A nanobody against a PPOX class F420-dependent oxidoreductase

The nanobody covers two neighboring patches on a PPOX class F420-dependent oxidoreductase from Actinomycetota. One is a helical stretch with exposed aliphatic and aromatic side chains, and the other is a group of strands and loops where nonpolar and charged residues mix. All structures and binding effects described here are computed rather than measured.

Target sequence: MPPTFADIAKSRYVLLTTFTKDGRPKPTPIWAAPDRDRLLVITEEKSWKVKRIRNNPQIMLAACDVRGRPKSDPVEATAAILDKSHTAAVYDAIGKRYGILGRVFNWFSKLRGGMENNVGLELRPAR

Starting nanobody: EVQLVESGGGLVQPGRSLTLSCAASGFTVSNALMGWYRQAPGKQRELVAAILKGSAAYADSVKGRFTISRDNAKNSIYLQMNSLRPEDTALYYCARIKLYSDGRPDYYWGQGTQVTVSS

This is the structural model for those sequences.
Amino acid sequence: MPPTFADIAKSRYVLLTTFTKDGRPKPTPIWAAPDRDRLLVITEEKSWKVKRIRNNPQIMLAACDVRGRPKSDPVEATAAILDKSHTAAVYDAIGKRYGILGRVFNWFSKLRGGMENNVGLELRPAR
Amino acid sequence: EVQLVESGGGLVQPGRSLTLSCAASGFTVSNALMGWYRQAPGKQRELVAAILKGSAAYADSVKGRFTISRDNAKNSIYLQMNSLRPEDTALYYCARIKLYSDGRPDYYWGQGTQVTVSS
Repeated sequence: MPPTFADIAKSRYVLLTTFTKDGRPKPTPIWAAPDRDRLLVITEEKSWKVKRIRNNPQIMLAACDVRGRPKSDPVEATAAILDKSHTAAVYDAIGKRYGILGRVFNWFSKLRGGMENNVGLELRPAR
Repeated sequence: EVQLVESGGGLVQPGRSLTLSCAASGFTVSNALMGWYRQAPGKQRELVAAILKGSAAYADSVKGRFTISRDNAKNSIYLQMNSLRPEDTALYYCARIKLYSDGRPDYYWGQGTQVTVSS
């Protein structure tokens, strides 16, 4: 049985695949926190994954290990870049999902200017 | 080359105390995110305490009993474990925790030091 978006959302690490303009896949392992019917991600605003999503919001998601080795077949999904006003809420979702390490991450990231330099992504099932 | 060497483990009775030490080389602990993990038989490795600069965080199961600390001059971190319980029996690992901007961790691990709490 192929995995659902909900199955992927249960994984501690998610392999996010974004695509270049000419369609080449760029997989990146990430933390993703479930929020209702979506996944929330914190990442650098100026990263290549954000640039790719801005150009093409179609993505693939798979469950993976910490190194990005897939544990599931990929599923189609979409990504949106959230307004900067949502960054604090995305950090909060990460902190709740990942327990003590998530709270430590949020604090460490904010000390490095994360509120200014990072942006939230929301990941949703494909239609 | 990053190295972490734990020491101070042993067999202790319930209710007693133990101090673990971790000497670091290849980097300075002063600005690093450092932690103590533990792994009980048949269980996954879990974070019990972390320290960054002047702040520390603890797992709920050890709050009020364990204290993480750092000595920058000795390039070392410590775990003071008070009121030990049989449930604290585990292999304890010192870790340097590297967090990527998207939250994913990477680790440098020590070899581990065994703590056994038994009557």

At the start, the binder's CDR1, CDR2 and framework Leu47 lie along the target's helical residues from Ile100 to Phe108. CDR3 reaches from there to the target's Tyr13, Pro29, Ile30, Trp31 and Val66. Each variant is made from the best design so far and compared with it.

The first variant has valine in place of Leu99 in CDR3, and computed binding goes down. Valine still meets the target's Phe105 and Phe108, but the binder's Pro105 loses the target's Tyr13. The shorter, branched side chain may seat the loop differently. Leucine stays.

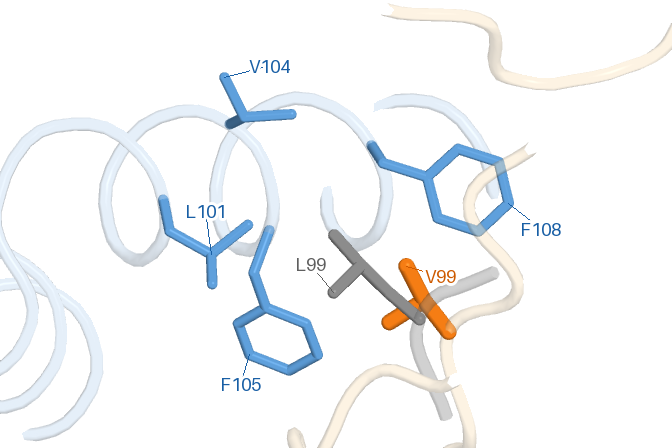
Valine in place of Leu99 beside target Leu101, Val104, Phe105 and Phe108, with the old side chain gray, the new one orange and target residues blue. The close-ups each come from a single predicted structure, whose polar contacts are dashed; a bond that most other predictions lack is treated as absent in the text.

Arginine in place of Ser55 and phenylalanine in place of Ala57, both in CDR2, are predicted to strengthen binding. Position 55 remains against the target's Trp107, while position 57 trades the target's Ile100 for Val104 and Trp107. The binder's Lys53 also gains the target's Phe108. Larger side chains plausibly cover the helix better, and both edits are carried forward.

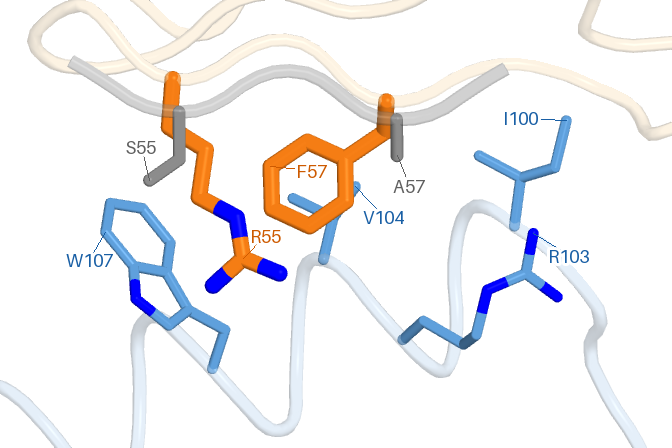
Arginine in place of Ser55 and phenylalanine in place of Ala57, with target Ile100, Arg103, Val104 and Trp107.

With methionine in place of Phe57 and arginine in place of Gly103 in CDR3, the modelled interface deteriorates sharply. Methionine touches the target's Ile100 and Val104 but gives up Trp107. Arginine, like the glycine before it, only grazes the target, and the binder's neighboring Arg104 loses a hydrogen bond to the target's Pro29 backbone. Either edit could be responsible, and neither is kept.

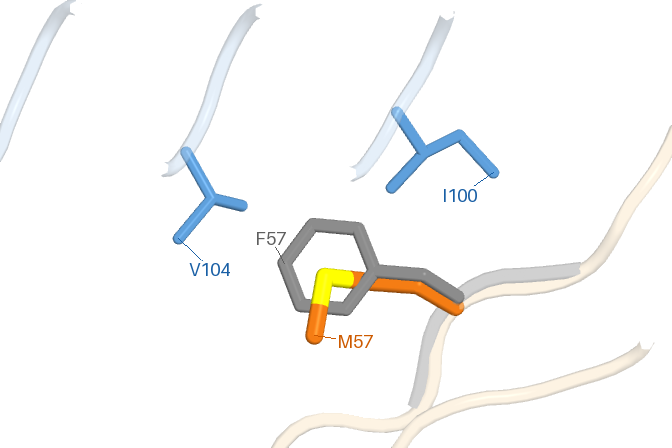
Methionine in place of Phe57 near target Ile100 and Val104, with the old binder laid onto the new pose.

Glutamate in place of Asp102 and leucine in place of Arg104, both in CDR3, leave computed binding about the same. Position 102 exchanges the target's Thr43 for Ile30 and a salt bridge with Lys49. Leucine forfeits arginine's hydrogen bonds to the target backbone but adds nonpolar contact with Ile30, Trp31 and Val66 there. Gains and losses may cancel, and the pair is not adopted.

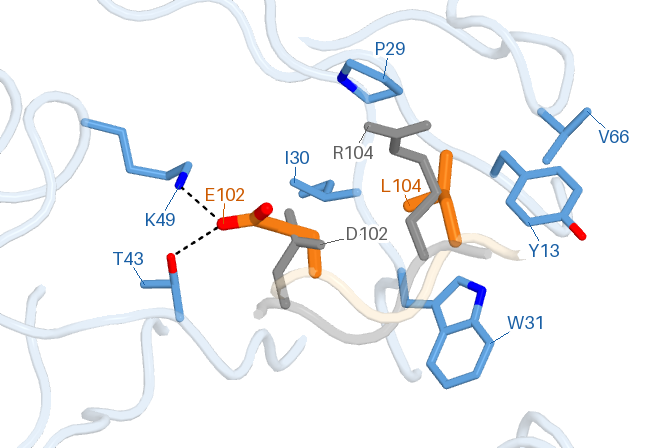
Glutamate in place of Asp102 and leucine in place of Arg104, with target Ile30, Trp31, Lys49 and Val66.

A variant with proline in place of Leu99 and arginine in place of Ser101 is much less likely to bind, by the model. The pose shifts, moving position 99 from the target's Leu101 and Phe105 to Phe108 and Arg112. The new arginine makes only glancing contact where serine rests on the target's Glu44. Backbone restriction, added bulk or both may disturb CDR3, and the edits are dropped.

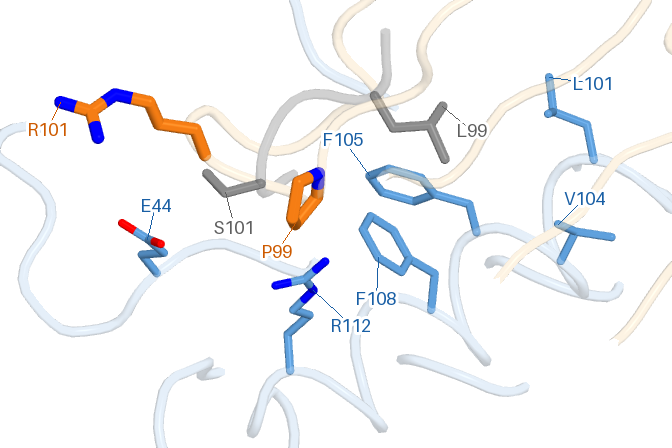
Proline in place of Leu99 and arginine in place of Ser101, with target Glu44, Phe105, Phe108 and Arg112.

Alanine in place of Arg55, together with glutamate in place of Tyr58 in CDR2, is disfavored by the calculation. Alanine still touches the target's Trp107, but position 58 loses its backbone hydrogen bond to the target's Arg103. Farther away, the salt bridge between binder Asp106 and target Arg67 opens. The cost cannot be assigned to one edit, and both are discarded.

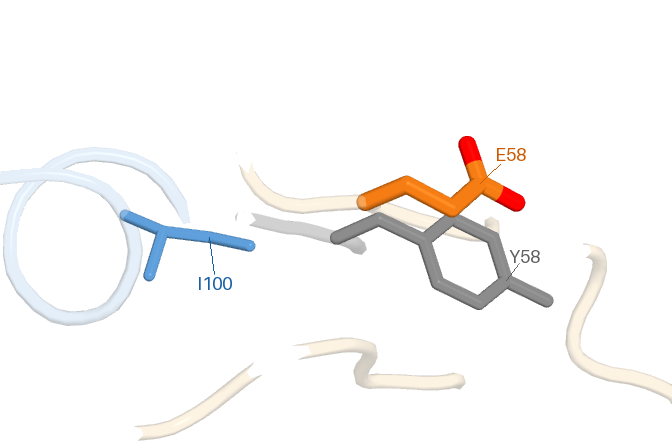
Glutamate in place of Tyr58, with target Ile100.

With threonine in place of Asp102 and phenylalanine in place of Arg104, computed binding goes up. Threonine keeps the target's Thr43 and adds Ile30, while the ring lies against the target's Tyr13, Pro29, Ile30 and Val66. Burying this nonpolar patch appears to outweigh the loss of arginine's hydrogen bonds and of the salt bridge made by the binder's Asp106. This becomes the best design so far.

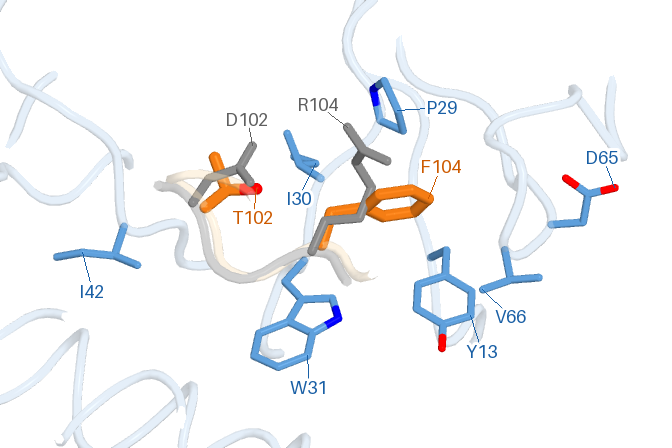
Threonine in place of Asp102 and phenylalanine in place of Arg104, with target Tyr13, Pro29, Ile30 and Val66.

Valine in place of Phe104 is predicted to weaken binding. It reaches the same target residues as the ring but presumably covers less of them. In addition, binder Thr102 leaves target Thr43, and binder Tyr107 leaves target Val66. Phenylalanine is retained.

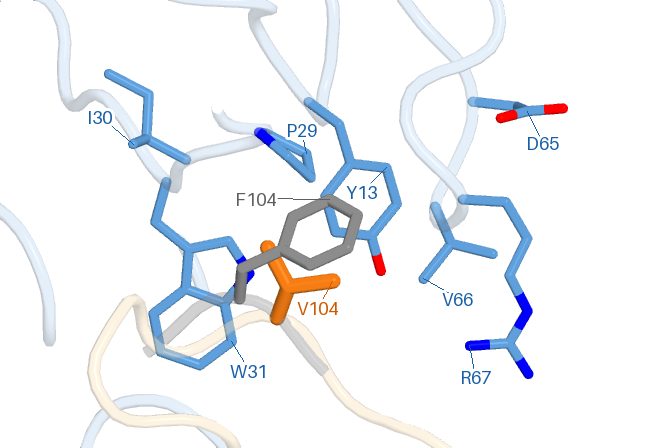
Valine in place of Phe104, with target Tyr13, Pro29, Ile30 and Val66.

Valine in place of Gly103 and leucine in place of Phe104 are strongly disfavored by the calculation. Leucine keeps the ring's partners and adds the target's Trp31, whereas valine finds no lasting contact, and the binder's Thr102 loses the target's Ile30. The loop may need glycine's backbone freedom, although removing the ring could also contribute. Neither edit is kept.

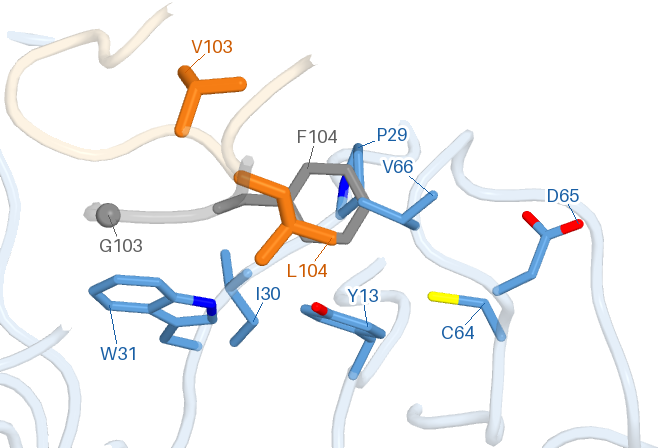
Valine in place of Gly103 and leucine in place of Phe104, with target Tyr13, Pro29, Ile30, Trp31 and Val66.

With glutamate in place of Phe104, computed binding goes down steeply. Glutamate forms a salt bridge with the target's Arg12 and hydrogen bonds with its Tyr13, but abandons Pro29 and Ile30. The new polar contacts apparently cannot repay the cost of uncovering nonpolar surface and partly burying a charge. The edit is rejected.

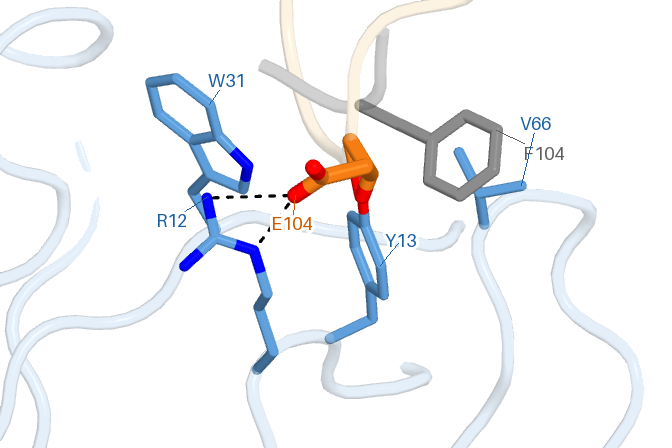
Glutamate in place of Phe104 near target Arg12, Tyr13, Trp31 and Val66, with the old binder laid onto the new pose.

Phenylalanine in place of Ile97 and arginine in place of Ser101, both in CDR3, are predicted to weaken binding greatly. Position 97 stays on the target's Leu101. Arginine turns serine's contact with the target's Glu44 into a salt bridge, but also approaches the target's Arg112. Repulsion or crowding may be the cause, since the binder's Leu99, Thr102 and Pro105 all lose partners. Both edits are set aside.

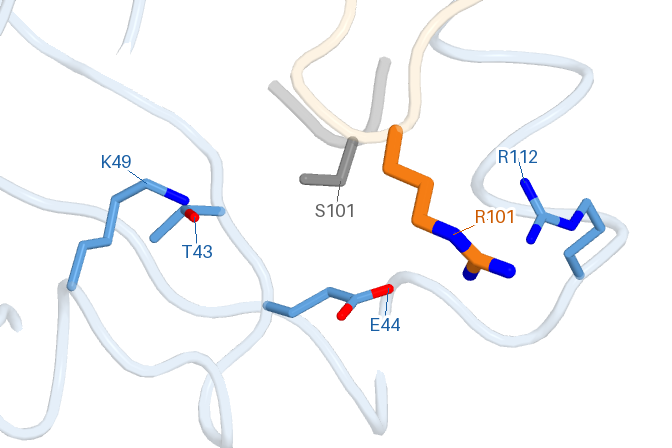
Arginine in place of Ser101, with target Thr43, Glu44, Lys49 and Arg112.

Given serine in place of Leu99 and leucine in place of Gly103, the modelled interface deteriorates severely. Serine lets go of the target's Leu101 and Phe105, the new leucine merely brushes its Pro29, Ile30 and Val66, and the pose shifts. A lost hydrophobic anchor and a less pliable loop are both plausible causes. The variant goes no further.

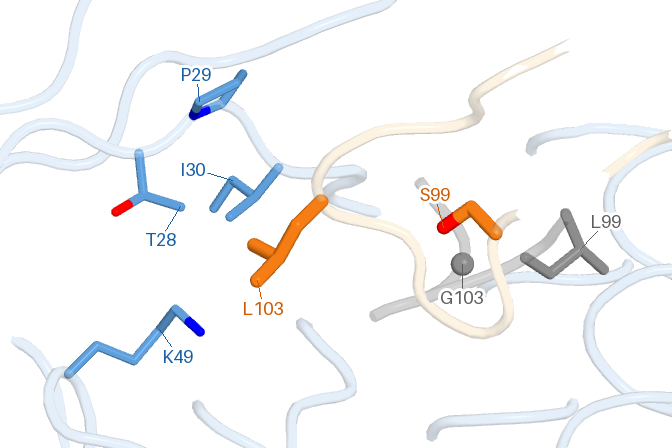
Serine in place of Leu99 and leucine in place of Gly103 near target Thr28, Pro29, Ile30 and Lys49, with the old binder laid onto the new pose.

Valine in place of Thr102 and methionine in place of Phe104 make the nanobody far less likely to bind, by the model. Valine has threonine's shape without its hydroxyl, and it slips off the target's Ile30 and Thr43. Methionine keeps the ring's partners but is more flexible. Either difference could matter, and the earlier residues remain.

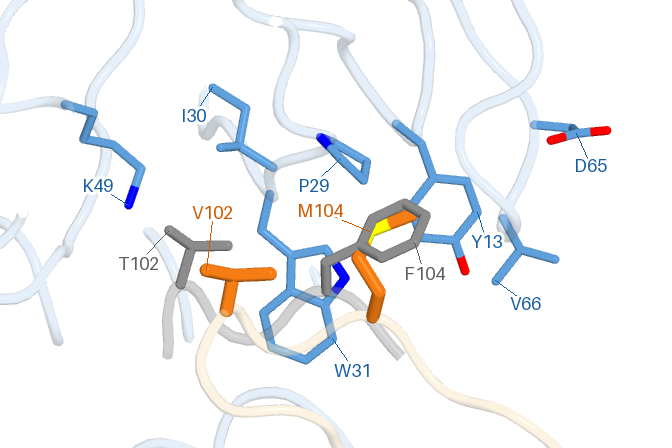
Valine in place of Thr102 and methionine in place of Phe104, with target Tyr13, Ile30, Lys49 and Val66.

Glycine in place of Tyr100 in CDR3 is favored by the calculation. Neither residue does more than skim the target's Phe105, so the effect seems indirect. The binder's Ser101 gains a hydrogen bond to the target's Lys49, and its Thr102 leaves the target's Thr43 and bonds to the Trp31 backbone. Glycine may let the loop settle into this arrangement, and it is carried forward.

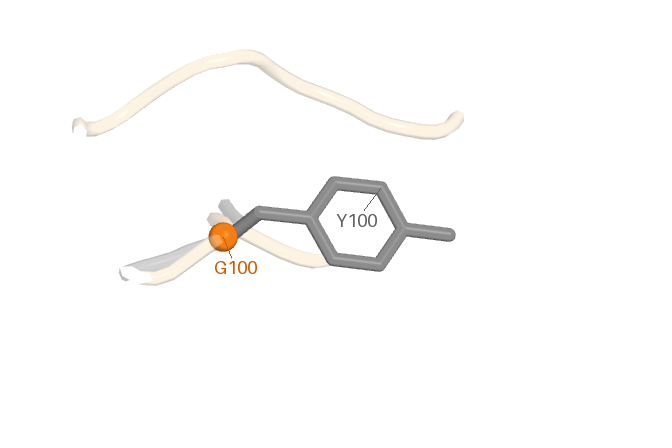
Glycine in place of Tyr100, with no target residue near enough to be drawn.

With lysine in place of Arg55 and tryptophan in place of Tyr107 in CDR3, computed binding goes down. Position 55 still lies on the target's Trp107, and binder position 107 on the target's Val66. The contacts do not explain the decline, and neither edit is kept.

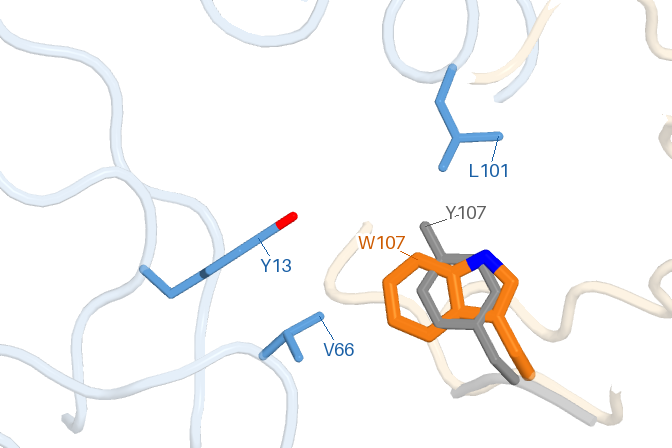
Tryptophan in place of the binder's Tyr107, with target Tyr13, Val66 and Leu101.

Aspartate in place of Leu33 in CDR1, combined with proline in place of Gly103, is heavily disfavored by the calculation. The nanobody takes a different pose, in which position 33 leaves the target's Val104 and proline lodges among its Trp31, Ile42, Tyr91, Asn106 and Ser109. A charge facing the nonpolar helix or a stiffened loop could each undo the earlier fit. Both are discarded.

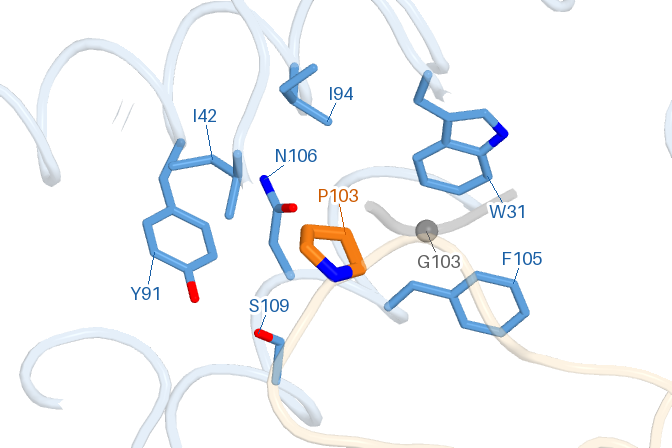
Proline in place of Gly103, with target Trp31, Ile42, Tyr91, Asn106 and Ser109.

Histidine in place of Arg55 and aspartate in place of Phe104 are predicted to weaken binding by a wide margin. Histidine stays on the target's Trp107. Aspartate hydrogen bonds to the target's Tyr13 but loses Pro29, Ile30 and Trp31. The resemblance to glutamate at this position implicates the acid, though histidine may share the cost. The pair is dropped.

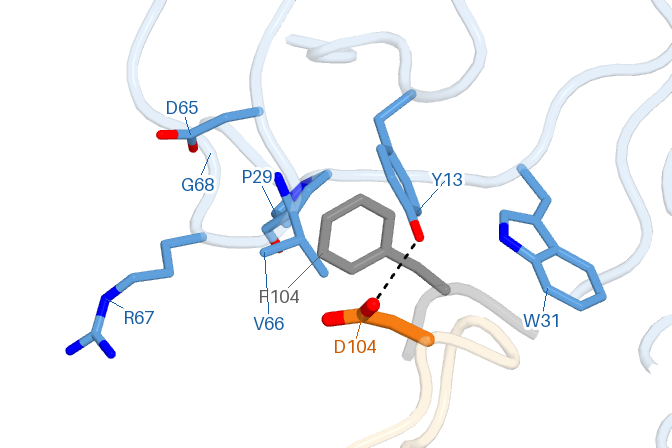
Aspartate in place of Phe104, with target Tyr13, Pro29, Trp31 and Val66.

With glycine in place of Thr102 and glutamate in place of Phe104, the modelled interface deteriorates greatly. Glycine bonds to the target's Trp31 through the backbone but cannot replace threonine's contacts with Ile30 and Val41. Glutamate holds the target's Pro29 and Trp31 while losing Tyr13, Ile30 and Val66, again suggesting that an acid suits this patch poorly. Neither edit is adopted.

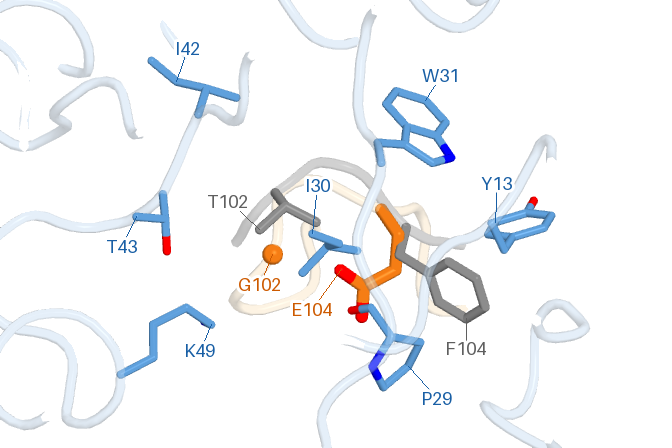
Glycine in place of Thr102 and glutamate in place of Phe104, with target Tyr13, Pro29, Ile30 and Trp31.

The best design overall differs from the start by Arg55, Phe57, Gly100, Thr102 and Phe104. By the model it is far more likely to bind than the starting nanobody, and its interface is predicted with confidence.

Final nanobody: EVQLVESGGGLVQPGRSLTLSCAASGFTVSNALMGWYRQAPGKQRELVAAILKGRAFYADSVKGRFTISRDNAKNSIYLQMNSLRPEDTALYYCARIKLGSTGFPDYYWGQGTQVTVSS

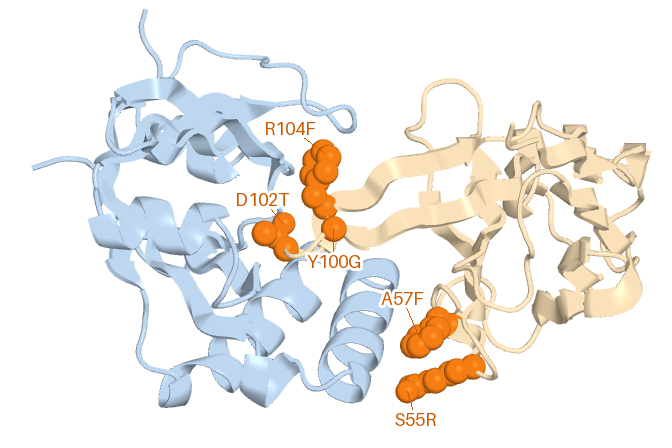
The final complex, with the target pale blue, the binder pale orange and the side chains that differ from the start as orange spheres.

The predictions favor a binder that covers the nonpolar surface of both patches. On the target's helical stretch, this means hydrophobic binder residues such as Leu33, Leu47, Leu52, Ile97 and Leu99, with Arg55 and Phe57, favored as a pair, against the target's Trp107. On the strands and loops, it means phenylalanine at binder position 104, spanning the target's Tyr13, Pro29, Ile30, Trp31 and Val66, supported by small hydroxyl side chains at binder positions 101 and 102.

Within the binder, the calculation also favors glycine at 100 and probably at 103, although every replacement of Gly103 comes with a second edit. It disfavors valine at 99 or 104, acids at 104, and the variants carrying arginine at 101. On this surface, a new salt bridge is not predicted to make up for lost nonpolar contact.